Q: The target is the competence protein TfoX from Alphaproteobacteria, possibly a single domain of it: MSDIIAWIEEALAPVGAVTSRAMMGGRTVYCDGIVFAIVADDELWFKADATSDAIWDEAGCDRFTYQMGEKTGTMNYRRAPGDVHDDPDAMRHWAKIAIAAGARGQLKKAKRR

The starting binder is a nanobody: QVQLQESGGGLVQAGGSLRLSCAASGFTFSTASMGWYRQAPGKEREFVAAILSGGNTIYADSVKGRFTISRDNAKNTVYLQMNSLKPEDTAVYYCAAFTYTGGVASTYWGQGTQVTVSS

Where does it sit?

A: Across a helical face, including target Lys96, Ile99 and Leu107, and the neighbouring strands and loops around Tyr30 and Asp32. All structures and binding outcomes here are computed predictions, with nothing measured at the bench. Numbering is sequential along each chain, without an antibody scheme. Changed residues always belong to the binder, and each trial builds on the best design so far, called the reference.

Q: Framework aside, CDR2's Ile58 rests on target Ile99 and Ala100, and CDR3's Phe98 on target Ile34 and Gln106. Could leucine in place of Ile58 and lysine in place of Phe98 tighten the hold?

A: No, the predicted hold is looser. Leu58 adds target Lys96, and Lys98 adds Gly33 and a hydrogen bond to Gln106, but binder Ser33 loses its bond to target Asp32. A charged chain may be a poor substitute for a ring beside Ile34.

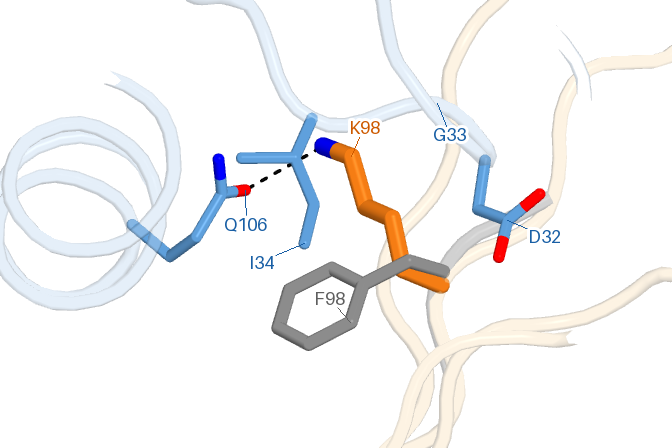
Lysine (orange) in place of Phe98 (gray), with target Ile34 and Gln106 (blue). Here and below, any dashes link polar atoms that lie close in one sampled model; the discussion ignores those that don't recur across predictions.

Q: CDR2's Ser53 hydrogen-bonds to target Asp32 through backbone and side chain, while CDR3's Thr99 grazes Asp32 and Gly33. How do arginine in place of Ser53 and lysine in place of Thr99 stack up against the reference?

A: Far behind in the prediction, with no reliable pose to interpret. Positive charge near an aspartate sounds attractive, but these long side chains may not fit.

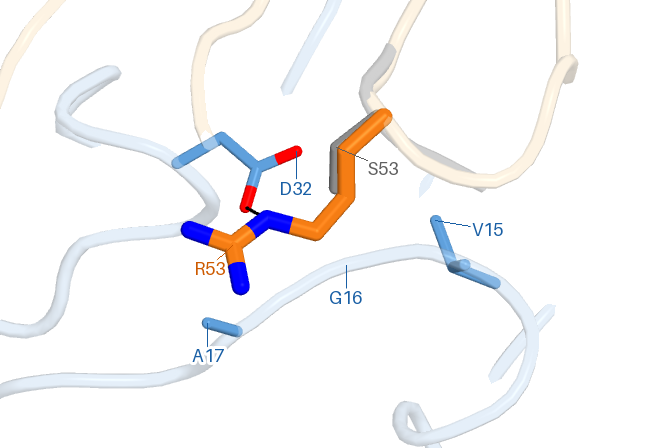
Arginine in place of Ser53, with target Gly16 and Asp32.

Q: In CDR3, Val104 brushes target Arg21 and Tyr108 has no lasting contact. Is isoleucine in place of both beneficial, detrimental or neutral?

A: Neutral, as modelled, so the reference stays. Neither isoleucine engages the target steadily, which probably explains it.

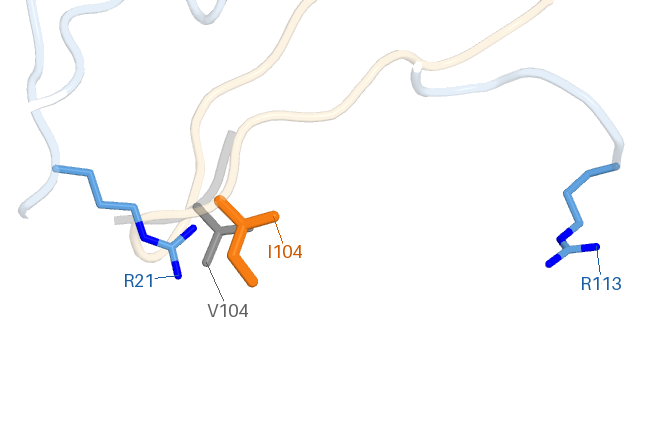
Isoleucine in place of Val104, with target Arg21 and Arg113.

Q: Ser53 bonds to target Asp32, and CDR3's Ala105 lies against target Tyr30. Do threonine in place of Ser53 and valine in place of Ala105 weaken binding?

A: Yes, predicted binding is weaker. Thr53 keeps the bonds and Val105 adds target Gly33, but binder Tyr100 loses its contacts with target Ser20 and Tyr30. The added bulk may displace that ring.

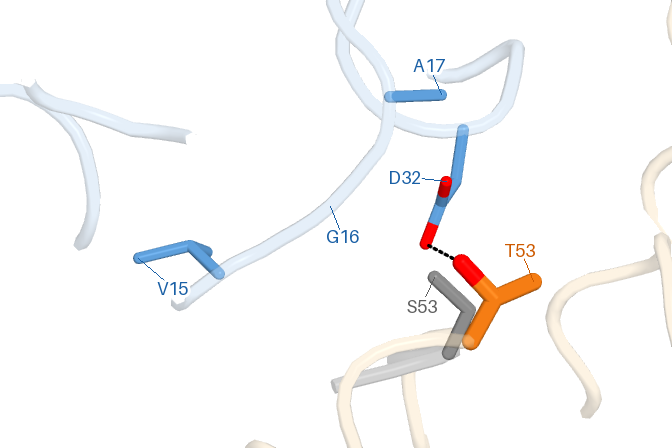
Threonine in place of Ser53, with target Gly16 and Asp32.

Q: CDR2's Asn56 hydrogen-bonds to target Lys96. Could glycine in place of Asn56, with histidine in place of Ser53 beside target Asp32, give a firmer grip?

A: No, the expected grip is far looser, and no dependable pose emerges. Crowding at position 53 or a floppier loop could be responsible.

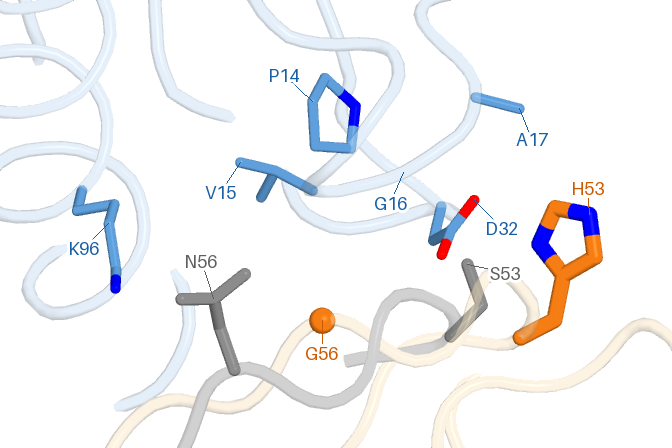
Histidine in place of Ser53 and glycine in place of Asn56, with target Asp32 and Lys96.

Q: CDR3's Tyr100 lies on target Thr19 and Tyr30 and bonds to the Ser20 backbone; Ala105 also meets Tyr30. Where do histidine in place of Tyr100 and tryptophan in place of Ala105 leave the binder?

A: Behind the reference in computed binding. His100 has no stable contact, and Trp105 meets target Thr19 and Gly33 instead of Tyr30, apparently too little to replace the tyrosine.

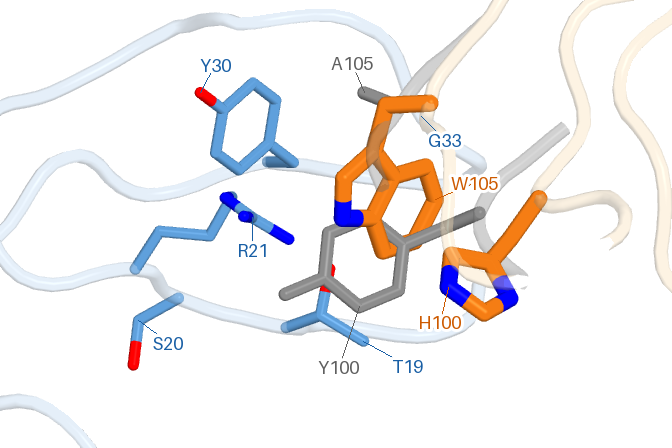
Histidine in place of Tyr100 and tryptophan in place of Ala105, with target Thr19 and Tyr30.

Q: CDR1's Ser33 bonds to target Asp32, and Asn56 to target Lys96. Which label suits histidine in place of Ser33 with proline in place of Asn56?

A: Detrimental, by prediction. His33 bonds to the Asp32 backbone and meets target Ile34, while Pro56 only skims Lys96. The binder shifts, perhaps to fit the histidine, and its framework residues Tyr37 and Phe47 lose their contacts with target Ala103.

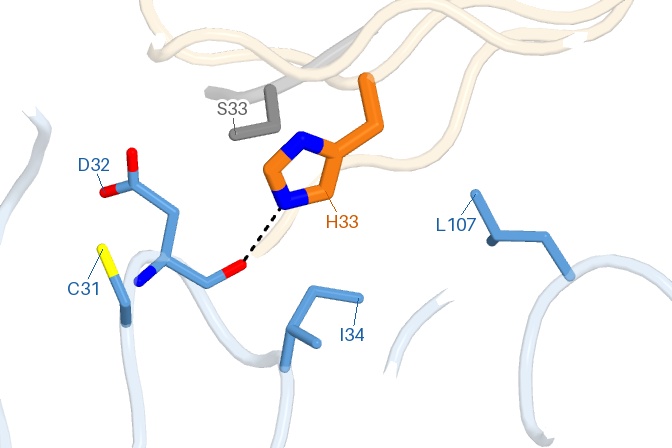
Histidine in place of Ser33, with target Asp32 and Ile34.

Q: Ile58 touches target Ile99 and Ala100, while CDR3's Ser106 has no regular partner. Do phenylalanine in place of Ile58 and asparagine in place of Ser106 make a weaker binder?

A: No, it is predicted to be stronger and becomes the reference. Phe58 keeps those contacts and reaches target Lys96, while Asn106 stays unengaged. The ring plausibly covers more nonpolar helix surface, though neither change is tested alone.

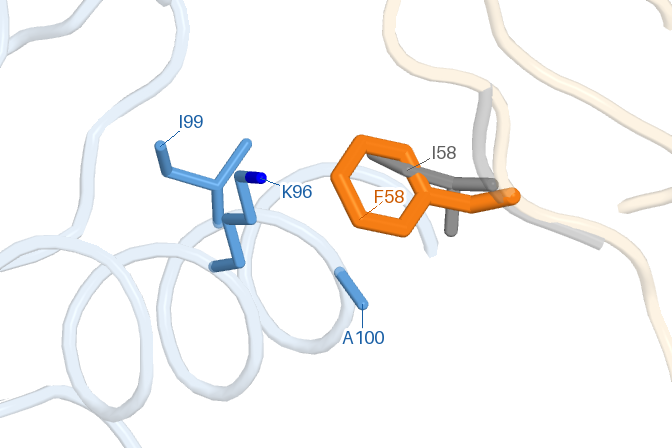
Phenylalanine in place of Ile58, with target Lys96, Ile99 and Ala100.

Q: Phe98 sits on target Ile34 and Gln106, and CDR3's Gly103 grazes target Arg21. Could valine in place of Phe98 and tryptophan in place of Gly103 improve the hold?

A: No, the modelled hold is much looser, with no trustworthy pose. Valine may leave a gap, and tryptophan may distort the loop.

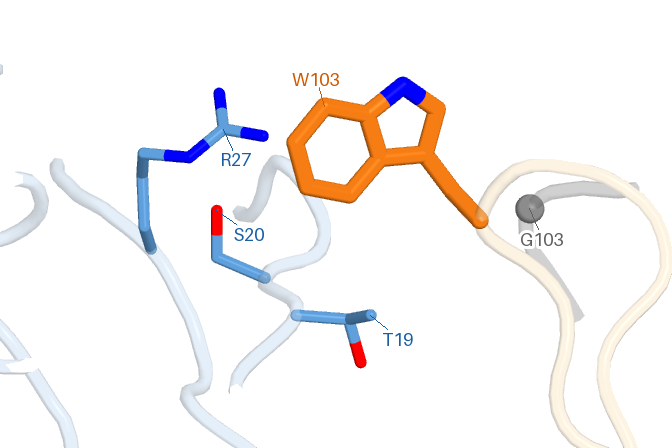
Tryptophan in place of Gly103, with target Thr19, Ser20 and Arg27.

Q: Ser33 bonds to target Asp32 and touches Ile34; Ala105 meets target Tyr30. How do arginine in place of Ser33 and isoleucine in place of Ala105 compare with the reference?

A: They are predicted to fall far behind. The pose is too uncertain to show why, but space may be limited at either position.

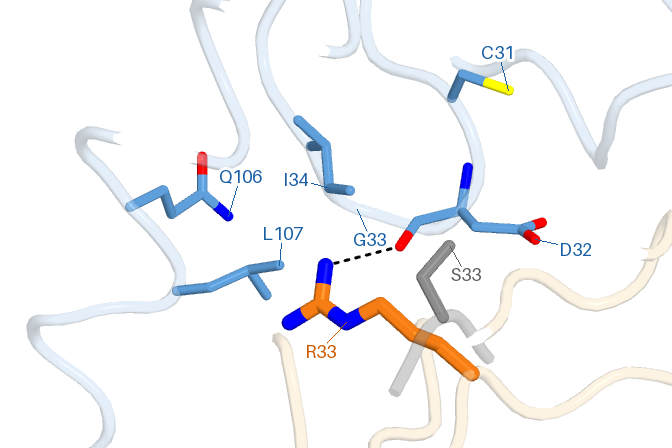
Arginine in place of Ser33, with target Asp32 and Ile34.

Q: Ser53 bonds to target Asp32, and Tyr100 spans target Thr19, Ser20 and Tyr30. Are glutamine in place of Ser53 and serine in place of Tyr100 helpful, harmful or neutral?

A: Harmful to computed binding. Gln53 keeps the bonds and adds target Gly16, but Ser100 offers only a bond to Thr19. Losing the ring's packing is a likely cost.

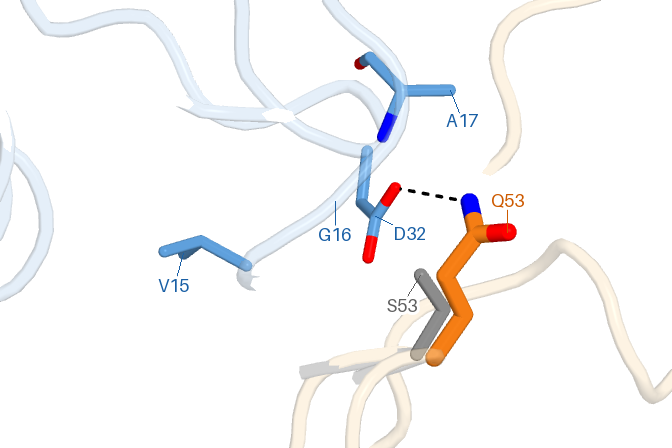
Glutamine in place of Ser53, with target Gly16 and Asp32.

Q: From those same contacts, do histidine in place of Ser53 and valine in place of Tyr100 reduce affinity?

A: Yes, predicted affinity drops. His53 keeps the bonds and meets target Gly16 and Ala17, but binder Gly54 loses its backbone bond to target Val15, and Val100 hardly reaches the target. Either loss could matter.

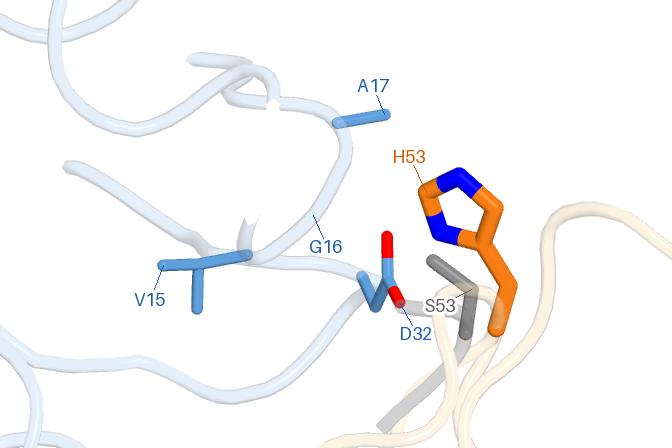
Histidine in place of Ser53, with target Val15, Gly16 and Asp32.

Q: CDR1's Ala32 brushes target Asp32, and Asn56 bonds to target Lys96. Could valine in place of Ala32 and tryptophan in place of Asn56 tighten the grip?

A: Yes, the modelled grip is tighter, and this becomes the reference. Val32 remains peripheral, while Trp56 spreads over target Val15, Arg92, Lys96 and Ile99. Burying those nonpolar groups, including the carbon stems of the charged residues, probably outweighs the old hydrogen bond.

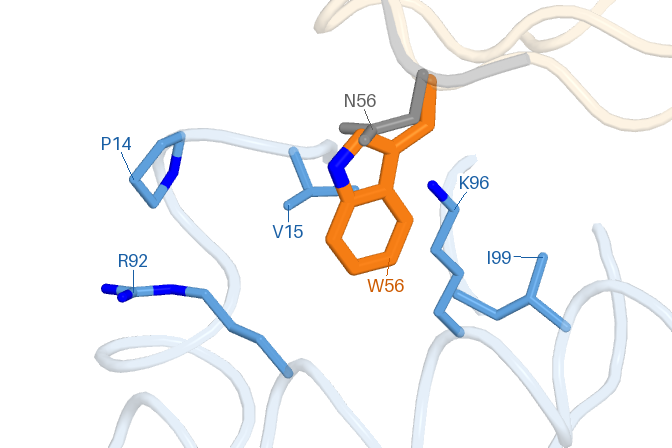
Tryptophan in place of Asn56, with target Val15, Arg92, Lys96 and Ile99.

Q: Trp56 covers that patch, and Phe98 meets target Ile34 and Gln106. How do asparagine in place of Trp56 and tyrosine in place of Phe98 measure up?

A: Far behind the reference, as computed. Asn56 regains the bond to target Lys96 but gives up the broad packing, while Tyr98 keeps the same partners. That suggests the tryptophan matters, although the added hydroxyl may also cost something.

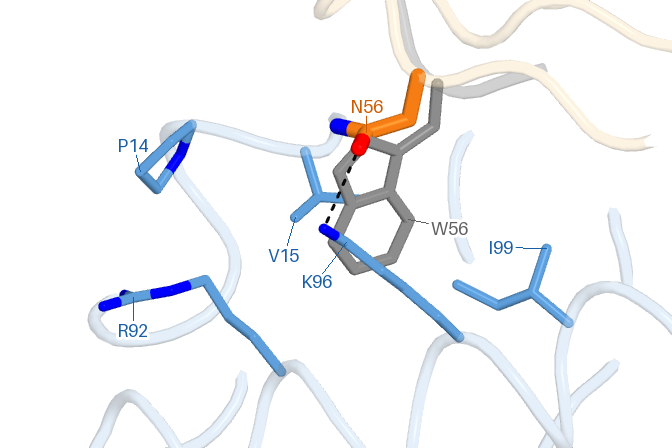
Asparagine in place of Trp56, with target Val15 and Lys96.

Q: Ser33 now bonds to the target's Asp32 backbone and touches Ile34; Val104 skims target Arg21. What is the verdict on alanine in place of Ser33 and arginine in place of Val104?

A: Beneficial in the prediction, so both enter the reference. Ala33 keeps the Ile34 contact, and Arg104 finds no steady partner. The contacts do not explain the gain; perhaps burying serine's hydroxyl costs more than its bond repays.

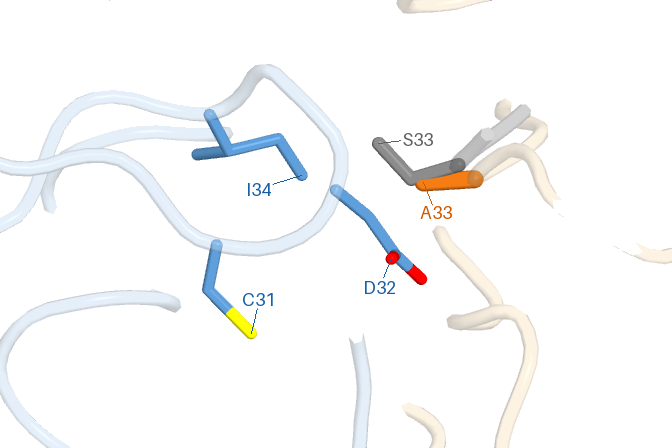
Alanine in place of Ser33, with target Asp32 and Ile34.

Q: Phe98 rests on target Ile34 and Gln106, and Gly103 lightly touches target Arg21. Do glycine in place of Phe98 and methionine in place of Gly103 weaken the binder?

A: Yes, it is expected to be weaker. Met103 gains packing and a backbone bond with Arg21, but Gly98 loses Ile34, probably leaving a hollow.

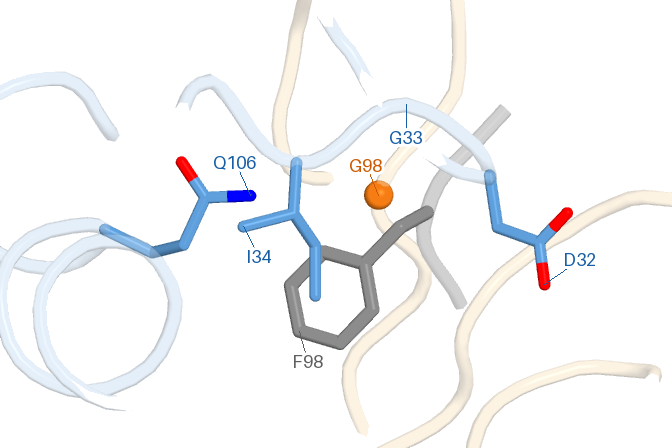
Glycine in place of Phe98, with target Ile34 and Gln106.

Q: CDR1's Thr31 grazes target Asp32, and Ala33 meets target Ile34. Could tyrosine in place of Thr31 and asparagine in place of Ala33 strengthen the hold?

A: No, the predicted hold is far looser. Tyr31 reaches target Ala17, and Asn33 bonds to target Asp32 and Gln106. However, binder Tyr37, Phe98 and Ala105 each lose a contact, suggesting that the new interactions disturb the wider fit.

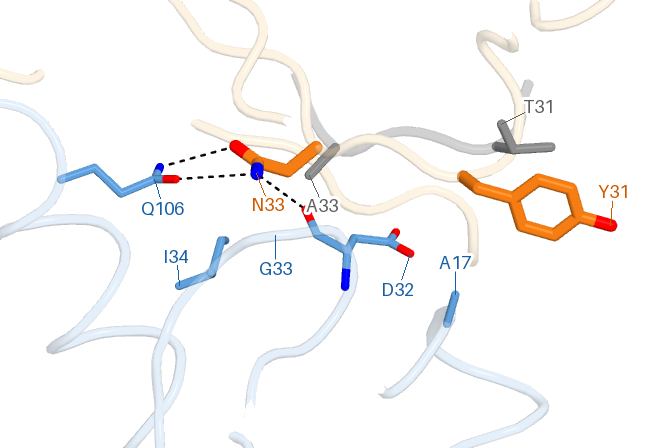
Tyrosine in place of Thr31 and asparagine in place of Ala33, with target Ala17, Asp32 and Gln106.

Q: CDR2's Thr57 just reaches target Lys96, as Gly103 does target Arg21. Where do tryptophan in place of Thr57 and leucine in place of Gly103 stand?

A: Behind the reference in modelled binding. Trp57 stays marginal and Leu103 has no lasting contact. The contacts offer no clear cause, though the loop may need glycine's flexibility.

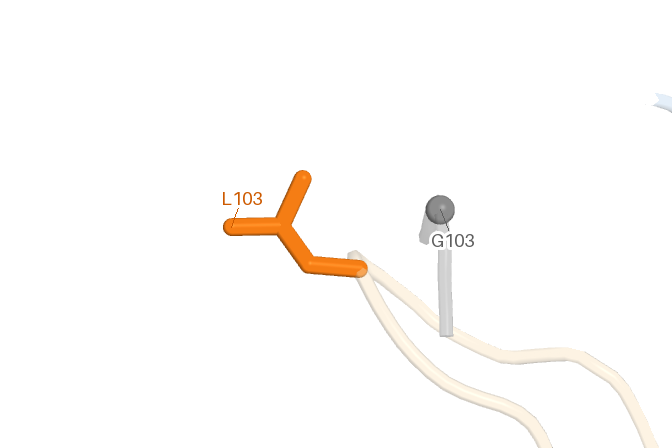
Leucine in place of Gly103, with the old binder laid onto the new pose and no target residue near enough to draw.

Q: Ser53 bonds to target Asp32, and neighbouring Gly54 pairs backbone to backbone with target Val15. Are methionine in place of Ser53 and leucine in place of Gly54 beneficial, detrimental or neutral?

A: Strongly detrimental, by prediction. Met53 lies against target Gly16 and Asp32, and Leu54 against target Pro14 and Val15. The side-chain bond to Asp32 and the backbone bond to Val15 both vanish, and the packing apparently cannot compensate.

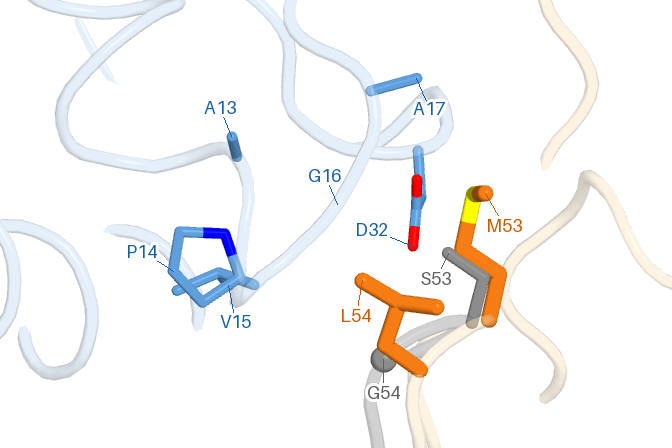
Methionine in place of Ser53 and leucine in place of Gly54, with target Pro14, Val15 and Asp32.

Q: Which design is best overall?

A: The one carrying Val32, Ala33, Trp56, Phe58, Arg104 and Asn106: QVQLQESGGGLVQAGGSLRLSCAASGFTFSTVAMGWYRQAPGKEREFVAAILSGGWTFYADSVKGRFTISRDNAKNTVYLQMNSLKPEDTAVYYCAAFTYTGGRANTYWGQGTQVTVSS

Its predicted binding is far better than the starting design's, and its interface is modelled with confidence.

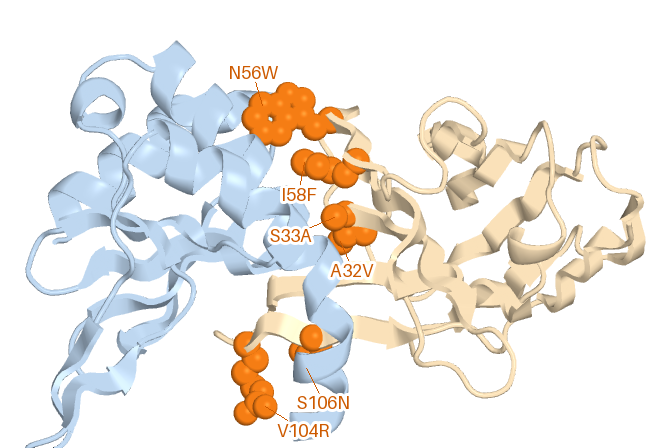
The final complex, with the target pale blue, the binder pale orange and the changed side chains as orange spheres.

Q: What does this target want from a binder?

A: The predictions favor large aromatics at binder positions 56 and 58, over target Lys96 and Ile99. They also favor keeping Phe98 against target Ile34 and Gln106, and Tyr100 across target Thr19, Ser20 and Tyr30. The binder's framework residues Tyr37, Arg45, Phe47 and Trp109 support the helix around target Ala103 and Leu107.

Elsewhere they favor small binder residues: Ala33 and Ala105 for close packing, Ser53 for bonding to target Asp32, and Gly54 for pairing with target Val15. Because changes come in pairs, these individual preferences are inferences. The predictions argue against enlarging those small residues or Gly103, removing the rings at 98 and 100, and crowding target Asp32 with long positive side chains.